# A minibinder against a Propionibacteriaceae glutaredoxin

The surface this minibinder covers, on a glutaredoxin family protein from Propionibacteriaceae, is largely made of loops. A short strand leads into a loop bearing a tryptophan and a histidine. Around it lie a loop with an aspartate, part of a helix and the valine-rich C-terminal tail.

Target sequence: MPHPPDPRVEGHVVVLRRAGCHLCDDAEAVIAQLLADHPALIPGGPVRVDVDADPQLRSRWGDHVPVTFVDGVLIAYWHLDRDTLLRALTEGPRQVAVVP

The binder has 93 residues and meets this surface with helices 1 and 4.

Starting binder sequence: SEAIRREIVRKARVIIRMMRRGGREDFAREVEEALRTARSNEERLRRVAKIALRFAEDSGDGELYANLFYYLKSLRSMLFGKSEEDFEAFLRQ

Predicted structure:
Amino acid sequence: MPHPPDPRVEGHVVVLRRAGCHLCDDAEAVIAQLLADHPALIPGGPVRVDVDADPQLRSRWGDHVPVTFVDGVLIAYWHLDRDTLLRALTEGPRQVAVVP
Amino acid sequence: SEAIRREIVRKARVIIRMMRRGGREDFAREVEEALRTARSNEERLRRVAKIALRFAEDSGDGELYANLFYYLKSLRSMLFGKSEEDFEAFLRQ
């Protein structure tokens, strides 16, 4: 099944998340720290999207939150580490090898 | 205990779909058998985790391995209240 970028998630750094998700909290903490250290890399901050507010996002991504996109490229799901995000923002995003 | 079982099954089905999309019906069937035959929820999660990590190793994808390891470690901690530091010992049992 093809995995095109999801047109409903627009922004430089986009994180799909849900309430009560500890993995999502971890990923948002990574983004927040990088933003604090390098504000020019994420101008305007990340776009946060609640997957449960959109049935199509919930169906496609709900089992894989947190899901992180940089410039529409899927760079991480479940685990977002700082180096992965930093490389995506400084060297260009690289799509995960195994797309969910 | 039944709620934990259902959550393990639900998360395992996410992993099964990944295996099938990658053409690895063999690993998917191993997970299904583990879900059916495990005698406790700890055994059920352990077997699913070991199969999933072998799938990632066989793919040669270190990123996938790290993702599944992190996901399963977090899941065990959430479901059983266990320290994440014990996860490797858990897998060896």
């Amino acid at each position: 099944m093809p995995h095109p970028p999801d047109p409903r998630v627009e922004g430089h750094v986009v994180v799909l998340r849900r309430a009560g998700c500890h993995l999502c909290d971890d990923a948002e903490a990574v983004i927040a720290q990088l933003l604090a250290d390098h504000p020019a890399l994420i101008p305007g901050g990340p776009v946060r999207v609640d997957v449960d507010a959109d049935p199509q996002l919930r169906s496609r991504w709900g089992d894989h939150v947190p899901v992180t996109f940089v410039d529409g490229v899927l760079i991480a799901y479940w685990h977002l580490d700082r180096d992965t995000l930093l490389r995506a923002l400084t060297e260009g995003p690289r799509q995960v090898a195994v797309v969910p | 205990s039944e709620a934990i079982r259902r959550e393990i099954v639900r998360k395992a089905r996410v992993i099964i779909r990944m295996m099938r999309r990658g053409g690895r019906e063999d690993f998917a069937r191993e997970v299904e058998e583990a879900l059916r035959t495990a005698r406790s929820n700890e055994e059920r999660l352990r077997r699913v985790a070991k199969i999933a990590l072998r799938f990632a190793e066989d793919s040669g994808d270190g990123e996938l391995y790290a993702n599944l390891f992190y996901y399963l470690k977090s899941l065990r901690s959430m479901l059983f209240g266990k320290s994440e530091e014990d996860f490797e010992a858990f897998l060896r049992q």

All structures here are computed, and every effect on binding is an estimate that no experiment has tested. Mutations are always in the binder. Each mutant is built on and compared with the reference, meaning the best design so far, and its mutations carry forward only if it becomes the new reference.

## The target's strand and aspartate loop

Q: Binder Glu63, on helix 4, rests against target Val96 and hydrogen-bonds to the backbone of target Ala97. Does p.Glu63Gln leave the binder's affinity intact?

A: Predicted affinity actually increases greatly, and this mutant becomes the reference. Gln63 trades those tail contacts for a hydrogen bond to the backbone of target Ile75, in the strand. Unlike a carboxylate, an amide can donate hydrogen bonds, which may suit the exposed backbone here.

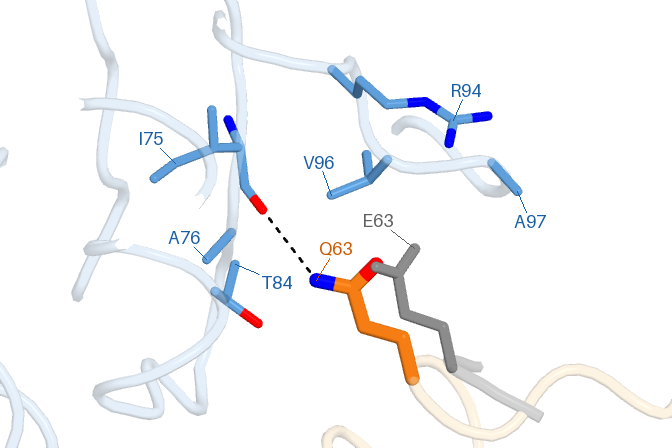
The p.Glu63Gln site, with the old side chain gray, the new one orange, and target Ile75, Ala76, Val96 and Ala97 among the residues in blue. These views use one predicted model apiece and draw its polar contacts as dashes; the description keeps to bonds found in a majority of the models.

Q: Binder Val14, on helix 1, nestles against target Asp63, His64 and Trp78. Is p.Val14Glu tolerated without loss of affinity?

A: No, much of the predicted affinity is lost. Glu14 puts a negative charge beside target Asp63, whose salt bridge with binder Arg17 disappears. Repulsion and lost packing probably both contribute.

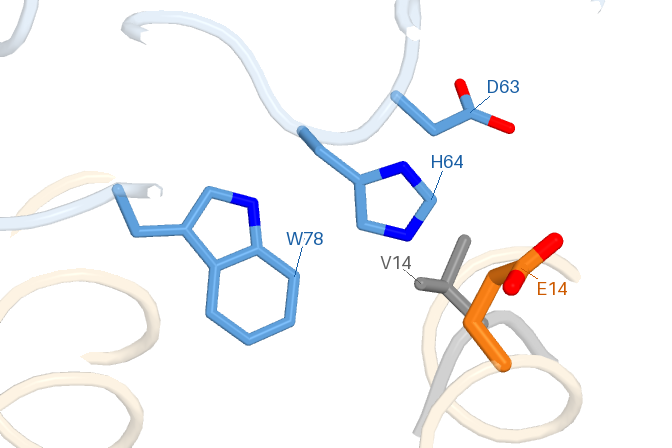
Mutation p.Val14Glu beside target Asp63, His64 and Trp78.

## Along the binder's contact helices

Q: Binder Met78, on helix 4, makes no lasting contact with the target. Is binding preserved in the p.Met78Asp mutant?

A: Preserved and improved, by prediction, so this becomes the reference. Asp78 has no regular partner on the target either, and the contacts do not explain the gain.

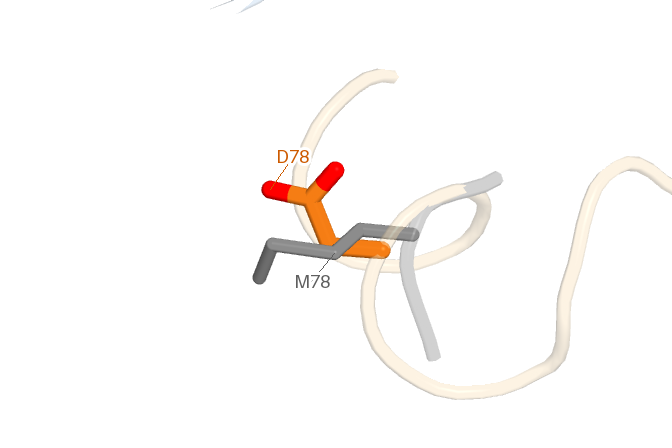
Mutation p.Met78Asp, with no target residue near enough to draw.

Q: Binder Arg21 hydrogen-bonds to the backbone of target Pro100, while binder Tyr71 leans on target Trp78. Are p.Arg21His and p.Tyr71Phe together likely to harm binding?

A: No, they are predicted to be neutral. His21 lets go of the tail, and Phe71 stays against target Trp78. Unless the changes offset each other, neither the hydrogen bond nor the tyrosine hydroxyl seems essential.

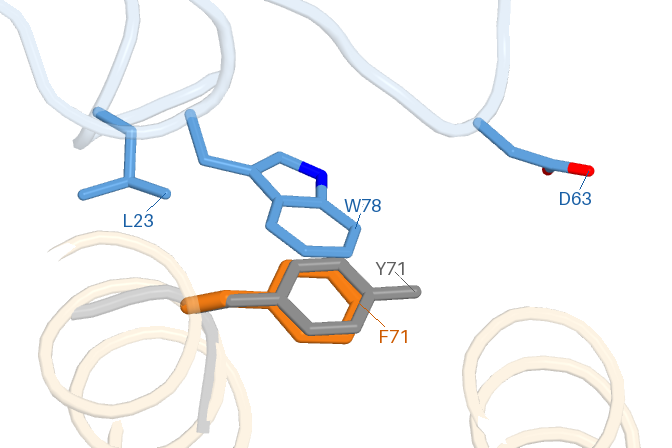
Mutation p.Tyr71Phe with target Leu23, Asp63 and Trp78.

Q: Binder Arg17, on helix 1, forms a salt bridge with target Asp63. Would you keep the p.Arg17Lys mutant or drop it?

A: Either way; modelled binding hardly shifts, so the reference stands. Lys17 forms no persistent bridge, but keeping a positive charge in the aspartate's neighbourhood may be enough.

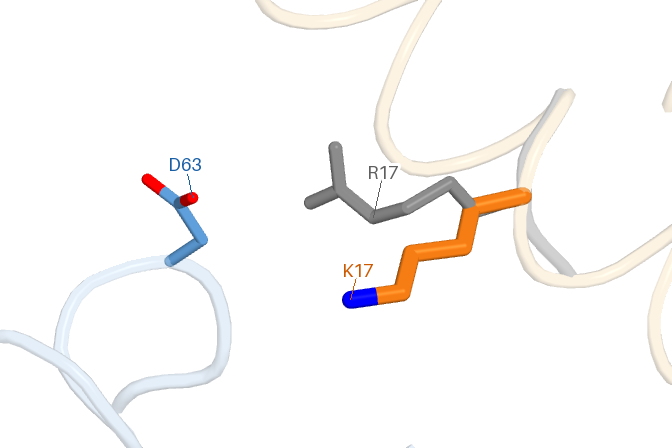
Mutation p.Arg17Lys and target Asp63.

Q: Binder Arg21 reaches from helix 1 to the backbone of target Pro100. Does p.Arg21Tyr leave affinity intact?

A: No, predicted affinity drops. Tyr21 only grazes target Val99. Histidine gave up the same hydrogen bond with no evident cost, so the larger ring may simply fit poorly beside the tail.

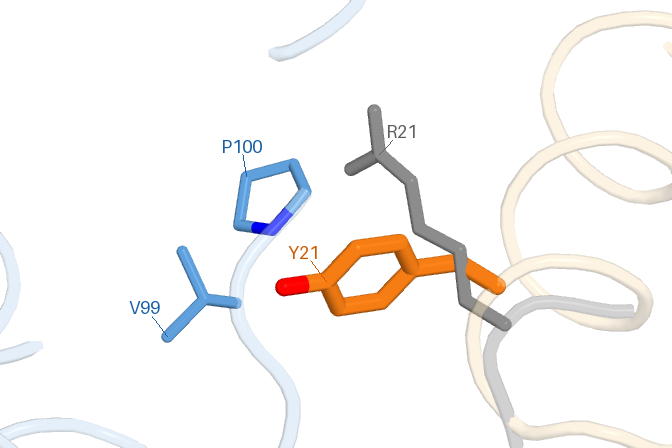
Mutation p.Arg21Tyr near target Val99 and Pro100.

Q: Binder Leu64, on helix 4, lies against target Val98. Is p.Leu64Phe tolerated without loss of affinity?

A: Yes, with computed affinity about unchanged. Phe64 keeps that contact. Elsewhere, binder Met18 picks up target Pro100 while binder Val14 loses target Trp78, suggesting that the ring redistributes packing without improving it.

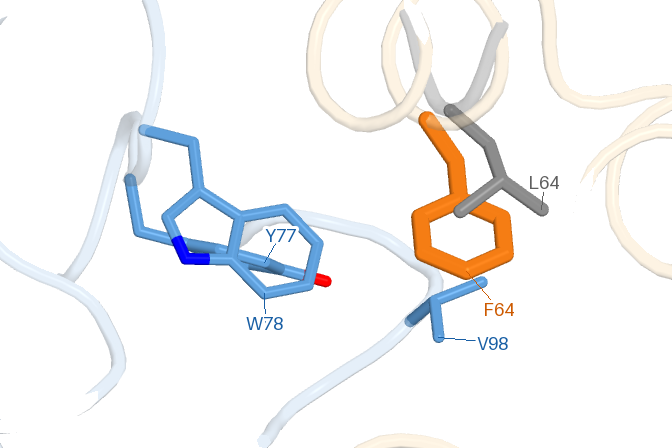
Mutation p.Leu64Phe with target Tyr77, Trp78 and Val98.

Q: Binder Tyr70, on helix 4, sits against target His79. Is binding preserved in the p.Tyr70Ala mutant?

A: Yes, it is essentially preserved in the prediction. Ala70 still meets target His79, and binder Ala66 joins it. Small side chains can apparently seat this histidine as well as a ring can.

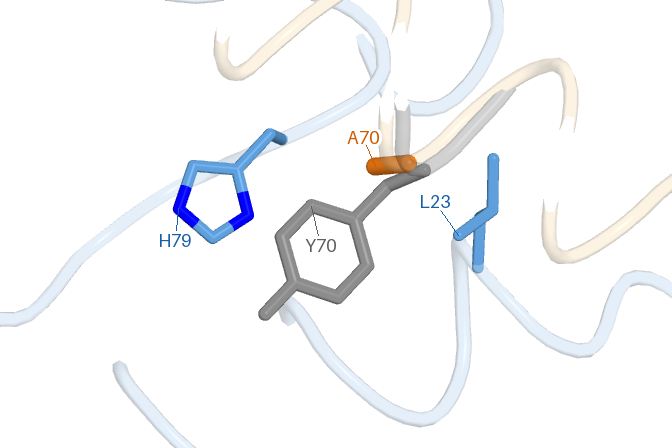
Mutation p.Tyr70Ala beside target Leu23 and His79.

Q: On helix 1, binder Arg10 forms a salt bridge with target Asp63, and binder Arg21 bonds to the backbone of target Pro100. Is combining p.Arg10Gly with p.Arg21Tyr likely to be harmful?

A: Yes, predicted binding is far worse. Neither new residue holds on to the target. Tyr21 alone cost less, so Gly10 probably adds damage, whether by removing the bridge or by loosening the helix.

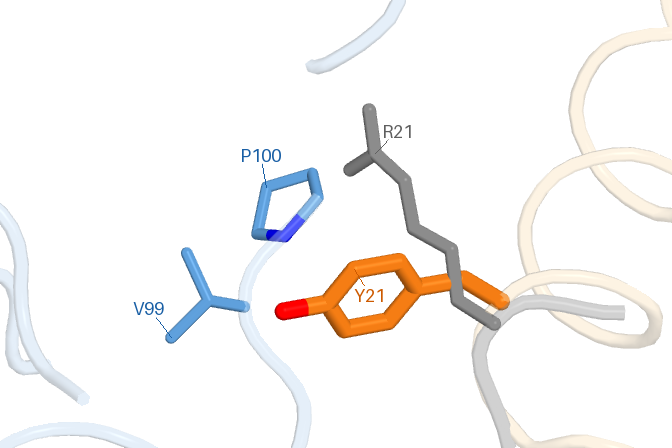
The p.Arg21Tyr site of this pair, with target Val99 and Pro100.

## Around the target's tryptophan

Q: Binder Leu68, on helix 4, presses on target Trp78. Would you keep the p.Leu68Phe mutant or drop it?

A: Either way; expected binding stays level, and Leu68 remains. Phe68 meets the same tryptophan, whose broad ring seems to accept either hydrophobic partner.

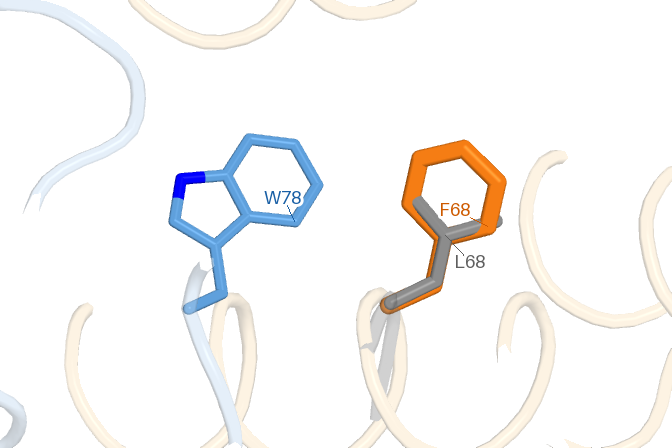
Mutation p.Leu68Phe next to target Trp78.

Q: Binder Met18, on helix 1, lies across target Tyr77, Trp78 and Val98. Does p.Met18Glu leave affinity intact?

A: No, predicted affinity drops sharply. Glu18 hydrogen-bonds to target His64, and binder Asp78 to target His22, but the methionine's packing is gone. Binder Gln63 also loses target Ile75, and binder Leu64 loses target Val98. The new bonds probably cannot repay the cost of bringing a charge into a hydrophobic patch.

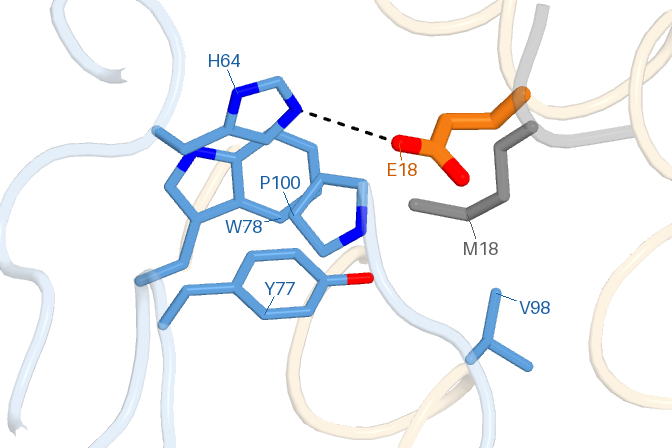
Mutation p.Met18Glu among target His64, Tyr77, Trp78, Val98 and Pro100.

Q: Binder Val14 touches target Asp63, His64 and Trp78, and binder Tyr70 touches target His79. Are p.Val14Ile and p.Tyr70Phe tolerated together?

A: Yes, with modelled affinity much the same. Ile14 retains target Asp63 and Trp78, though not His64, and Phe70 retains target His79. Both swaps are conservative, which likely explains the small effect.

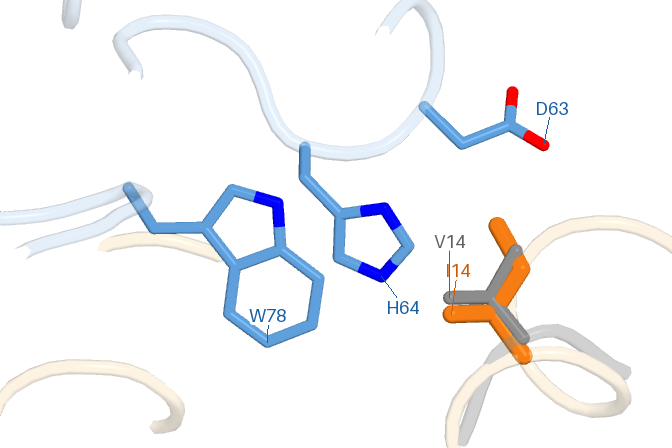
Mutation p.Val14Ile with target Asp63, His64 and Trp78.

Q: Binder Gln63 bonds to the backbone of target Ile75, and binder Tyr71 rests on target Trp78. Is binding preserved with p.Gln63Phe plus p.Tyr71Ile?

A: No, it is predicted to be reduced. Phe63 gives up the hydrogen bond and settles on target Val96, while Ile71 still meets target Trp78. Contacts shift along helix 4: binder Asn67 bonds to the backbone of target Tyr77, binder Tyr70 gains target Leu23 and Trp78, and binder Leu68 loses that tryptophan. The missing amide is a plausible cause, but the effects of the mutations cannot be separated.

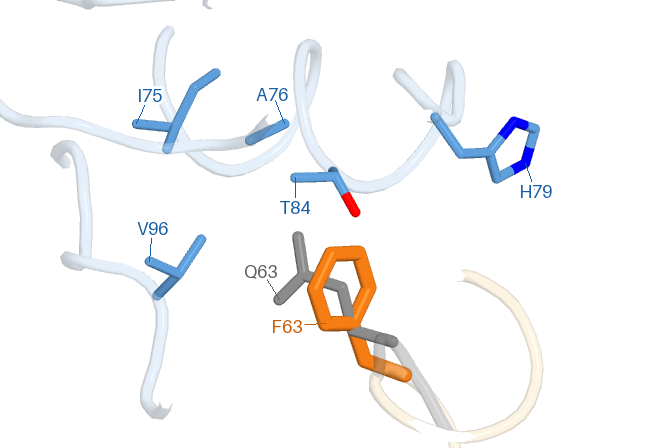
Mutation p.Gln63Phe near target Ile75, Ala76, His79, Thr84 and Val96.

Q: Binder Met18 contacts target Tyr77, Trp78 and Val98. Is p.Met18Ile likely to be harmful to binding?

A: No, the prediction is neutral. Ile18 sits against target Trp78 and Pro100, and binder Arg21 comes near the similarly charged target Arg60. Set beside the glutamate result, this suggests that nonpolar character matters more here than the exact partners.

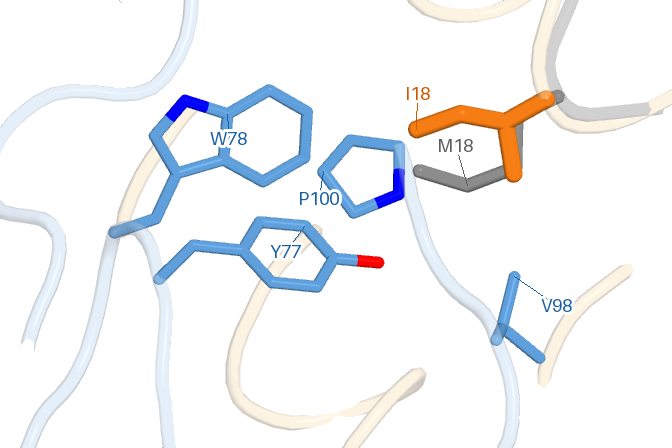
Mutation p.Met18Ile with target Tyr77, Trp78, Val98 and Pro100.

Q: Binder Val14 is tucked against target Asp63, His64 and Trp78. Would you keep the p.Val14Arg mutant or drop it?

A: Drop it; predicted binding suffers badly. The modelled complex is too uncertain to assign new contacts. Arginine complements the aspartate's charge, but it is probably too long and polar for a spot that suits valine or isoleucine.

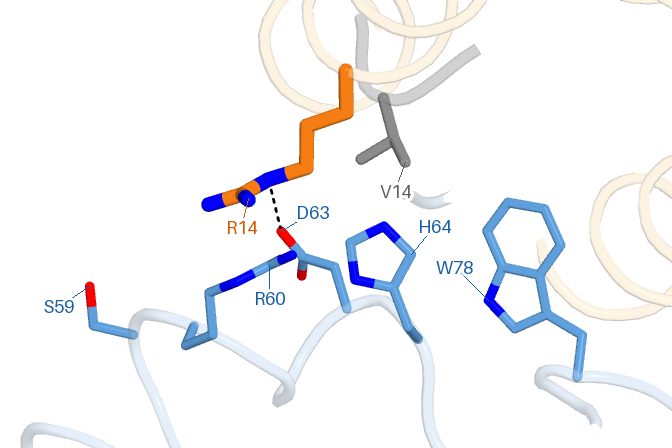
Mutation p.Val14Arg among target Ser59, Arg60, Asp63, His64 and Trp78.

## The target's tail and neighbouring loops

Q: Binder Gly22, on helix 1, and binder Phe55, on helix 3, have no regular target partners. Do p.Gly22Gln and p.Phe55Trp together leave affinity intact?

A: Predicted affinity actually increases, and this mutant becomes the reference. Gln22 lies against target Val98, which Trp55 just brushes. Better coverage of the tail may help, as may replacing a flexible glycine within a helix, but neither mutation can be credited alone.

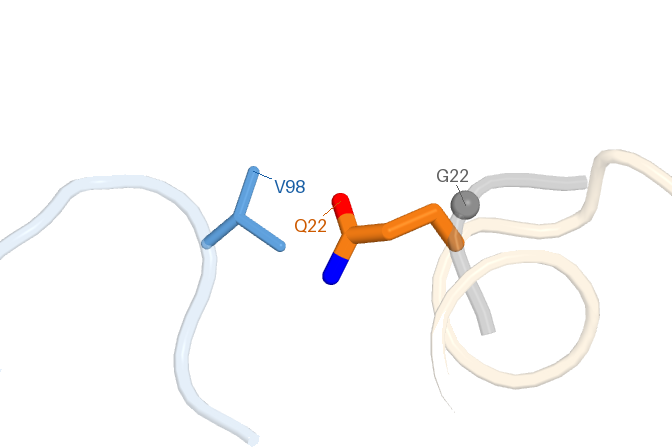
Mutation p.Gly22Gln beside target Val98.

Q: Binder Arg17 pairs with target Asp63, and binder Met18 now touches target Tyr77 and Trp78. Are p.Arg17Ala and p.Met18Phe tolerated together?

A: No, computed affinity falls steeply. Ala17 loses the salt bridge, and binder Val14 slips off target His64. Yet Phe18 keeps the methionine's partners and adds target Val98, Val99 and Pro100, while binder Asp78 hydrogen-bonds to target His22. The lost charge, the bulky ring or both could be responsible; broader contact does not guarantee a better design.

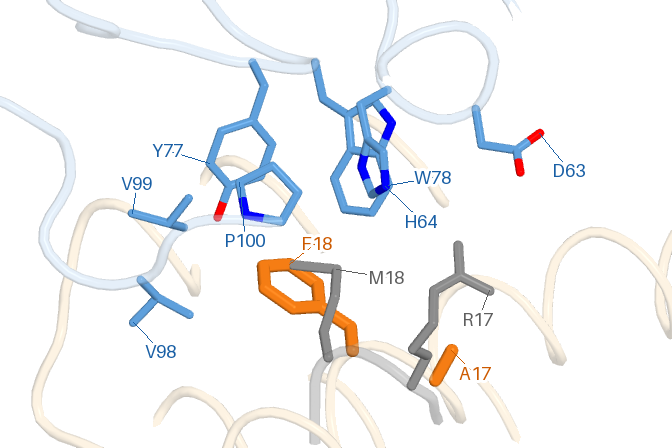
Mutations p.Arg17Ala and p.Met18Phe with target Asp63, His64, Tyr77, Trp78 and Val98 through Pro100.

Q: Binder Arg21 now only skims target Pro100, while binder Leu68 rests on target Trp78. Is binding preserved with p.Arg21Asn plus p.Leu68Val?

A: Yes, predicted binding is essentially preserved. Asn21 has no settled partner, Val68 scarcely reaches the tryptophan, and binder Met18 gains target Pro100. The weakened contacts may be minor, or the new one may compensate.

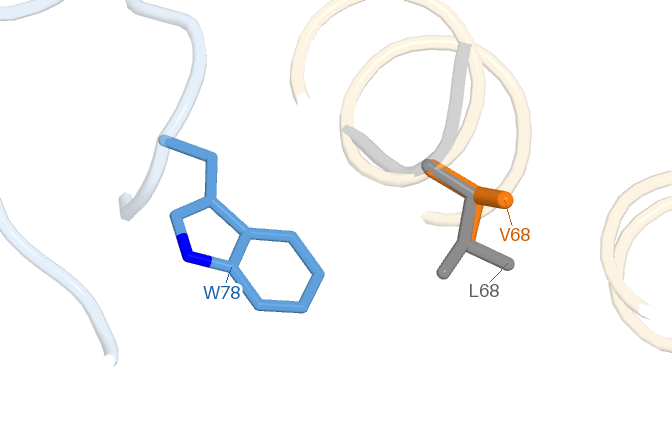
Mutation p.Leu68Val and target Trp78.

Q: Binder Gln22 contacts target Val98, and binder Tyr71 contacts target Trp78. Is combining p.Gln22Ala with p.Tyr71Phe likely to be harmful?

A: No, the expected effect is neutral. Ala22 loses the valine, while Phe71 stays on the tryptophan. This suggests that the earlier gain does not depend on the glutamine's contact, leaving Trp55 or the removal of glycine as candidates.

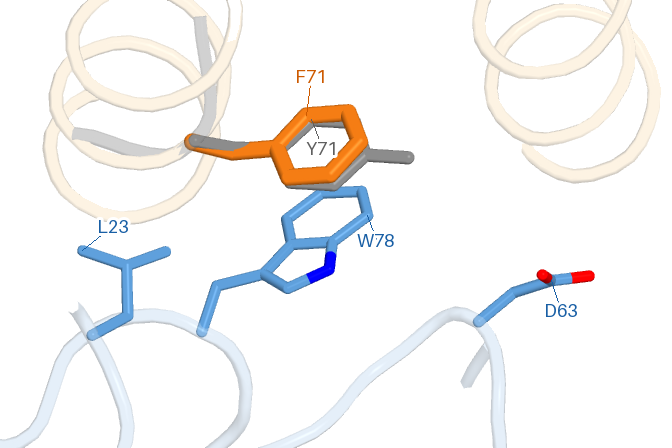
The p.Tyr71Phe site of this pair, with target Leu23, Asp63 and Trp78.

## The whole interface

The best design carries p.Gly22Gln, p.Phe55Trp, p.Glu63Gln and p.Met78Asp. It is predicted to bind far better than the start, and its interface is modelled with confidence.

Final binder sequence: SEAIRREIVRKARVIIRMMRRQGREDFAREVEEALRTARSNEERLRRVAKIALRWAEDSGDGQLYANLFYYLKSLRSDLFGKSEEDFEAFLRQ

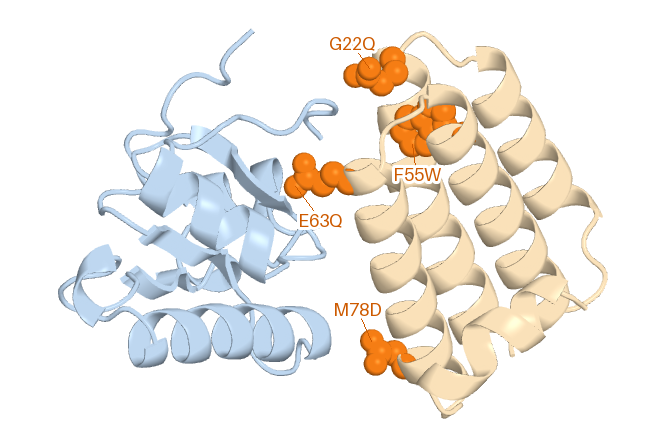
The final complex, with the target pale blue, the binder pale orange and side chains that differ from the start as orange spheres.

On binder helix 1, the predictions favor positive charges at positions 10 and 17, facing target Asp63, although each charge is only ever removed alongside another mutation. Position 14 suits a compact hydrophobic residue such as valine or isoleucine, and position 18 suits methionine or isoleucine, both positions lying against target Trp78.

On binder helix 4, they favor glutamine at 63, bonded to the backbone of target Ile75, and aspartate over methionine at 78, for reasons that remain unclear. Binder Asn67, Leu68 and a tyrosine or phenylalanine at 71 gather around the target's tryptophan, while leucine or phenylalanine at binder position 64 covers target Val98. Near that valine, binder Trp55 together with glutamine or alanine at 22 is preferred. Binder positions 68 and 70 accept a range of sizes.

The predictions argue against putting a charge at binder position 14, glutamate at 18 or tyrosine at 21. They also disfavor the combinations that strip a positive charge from position 10 or 17, or the amide from position 63.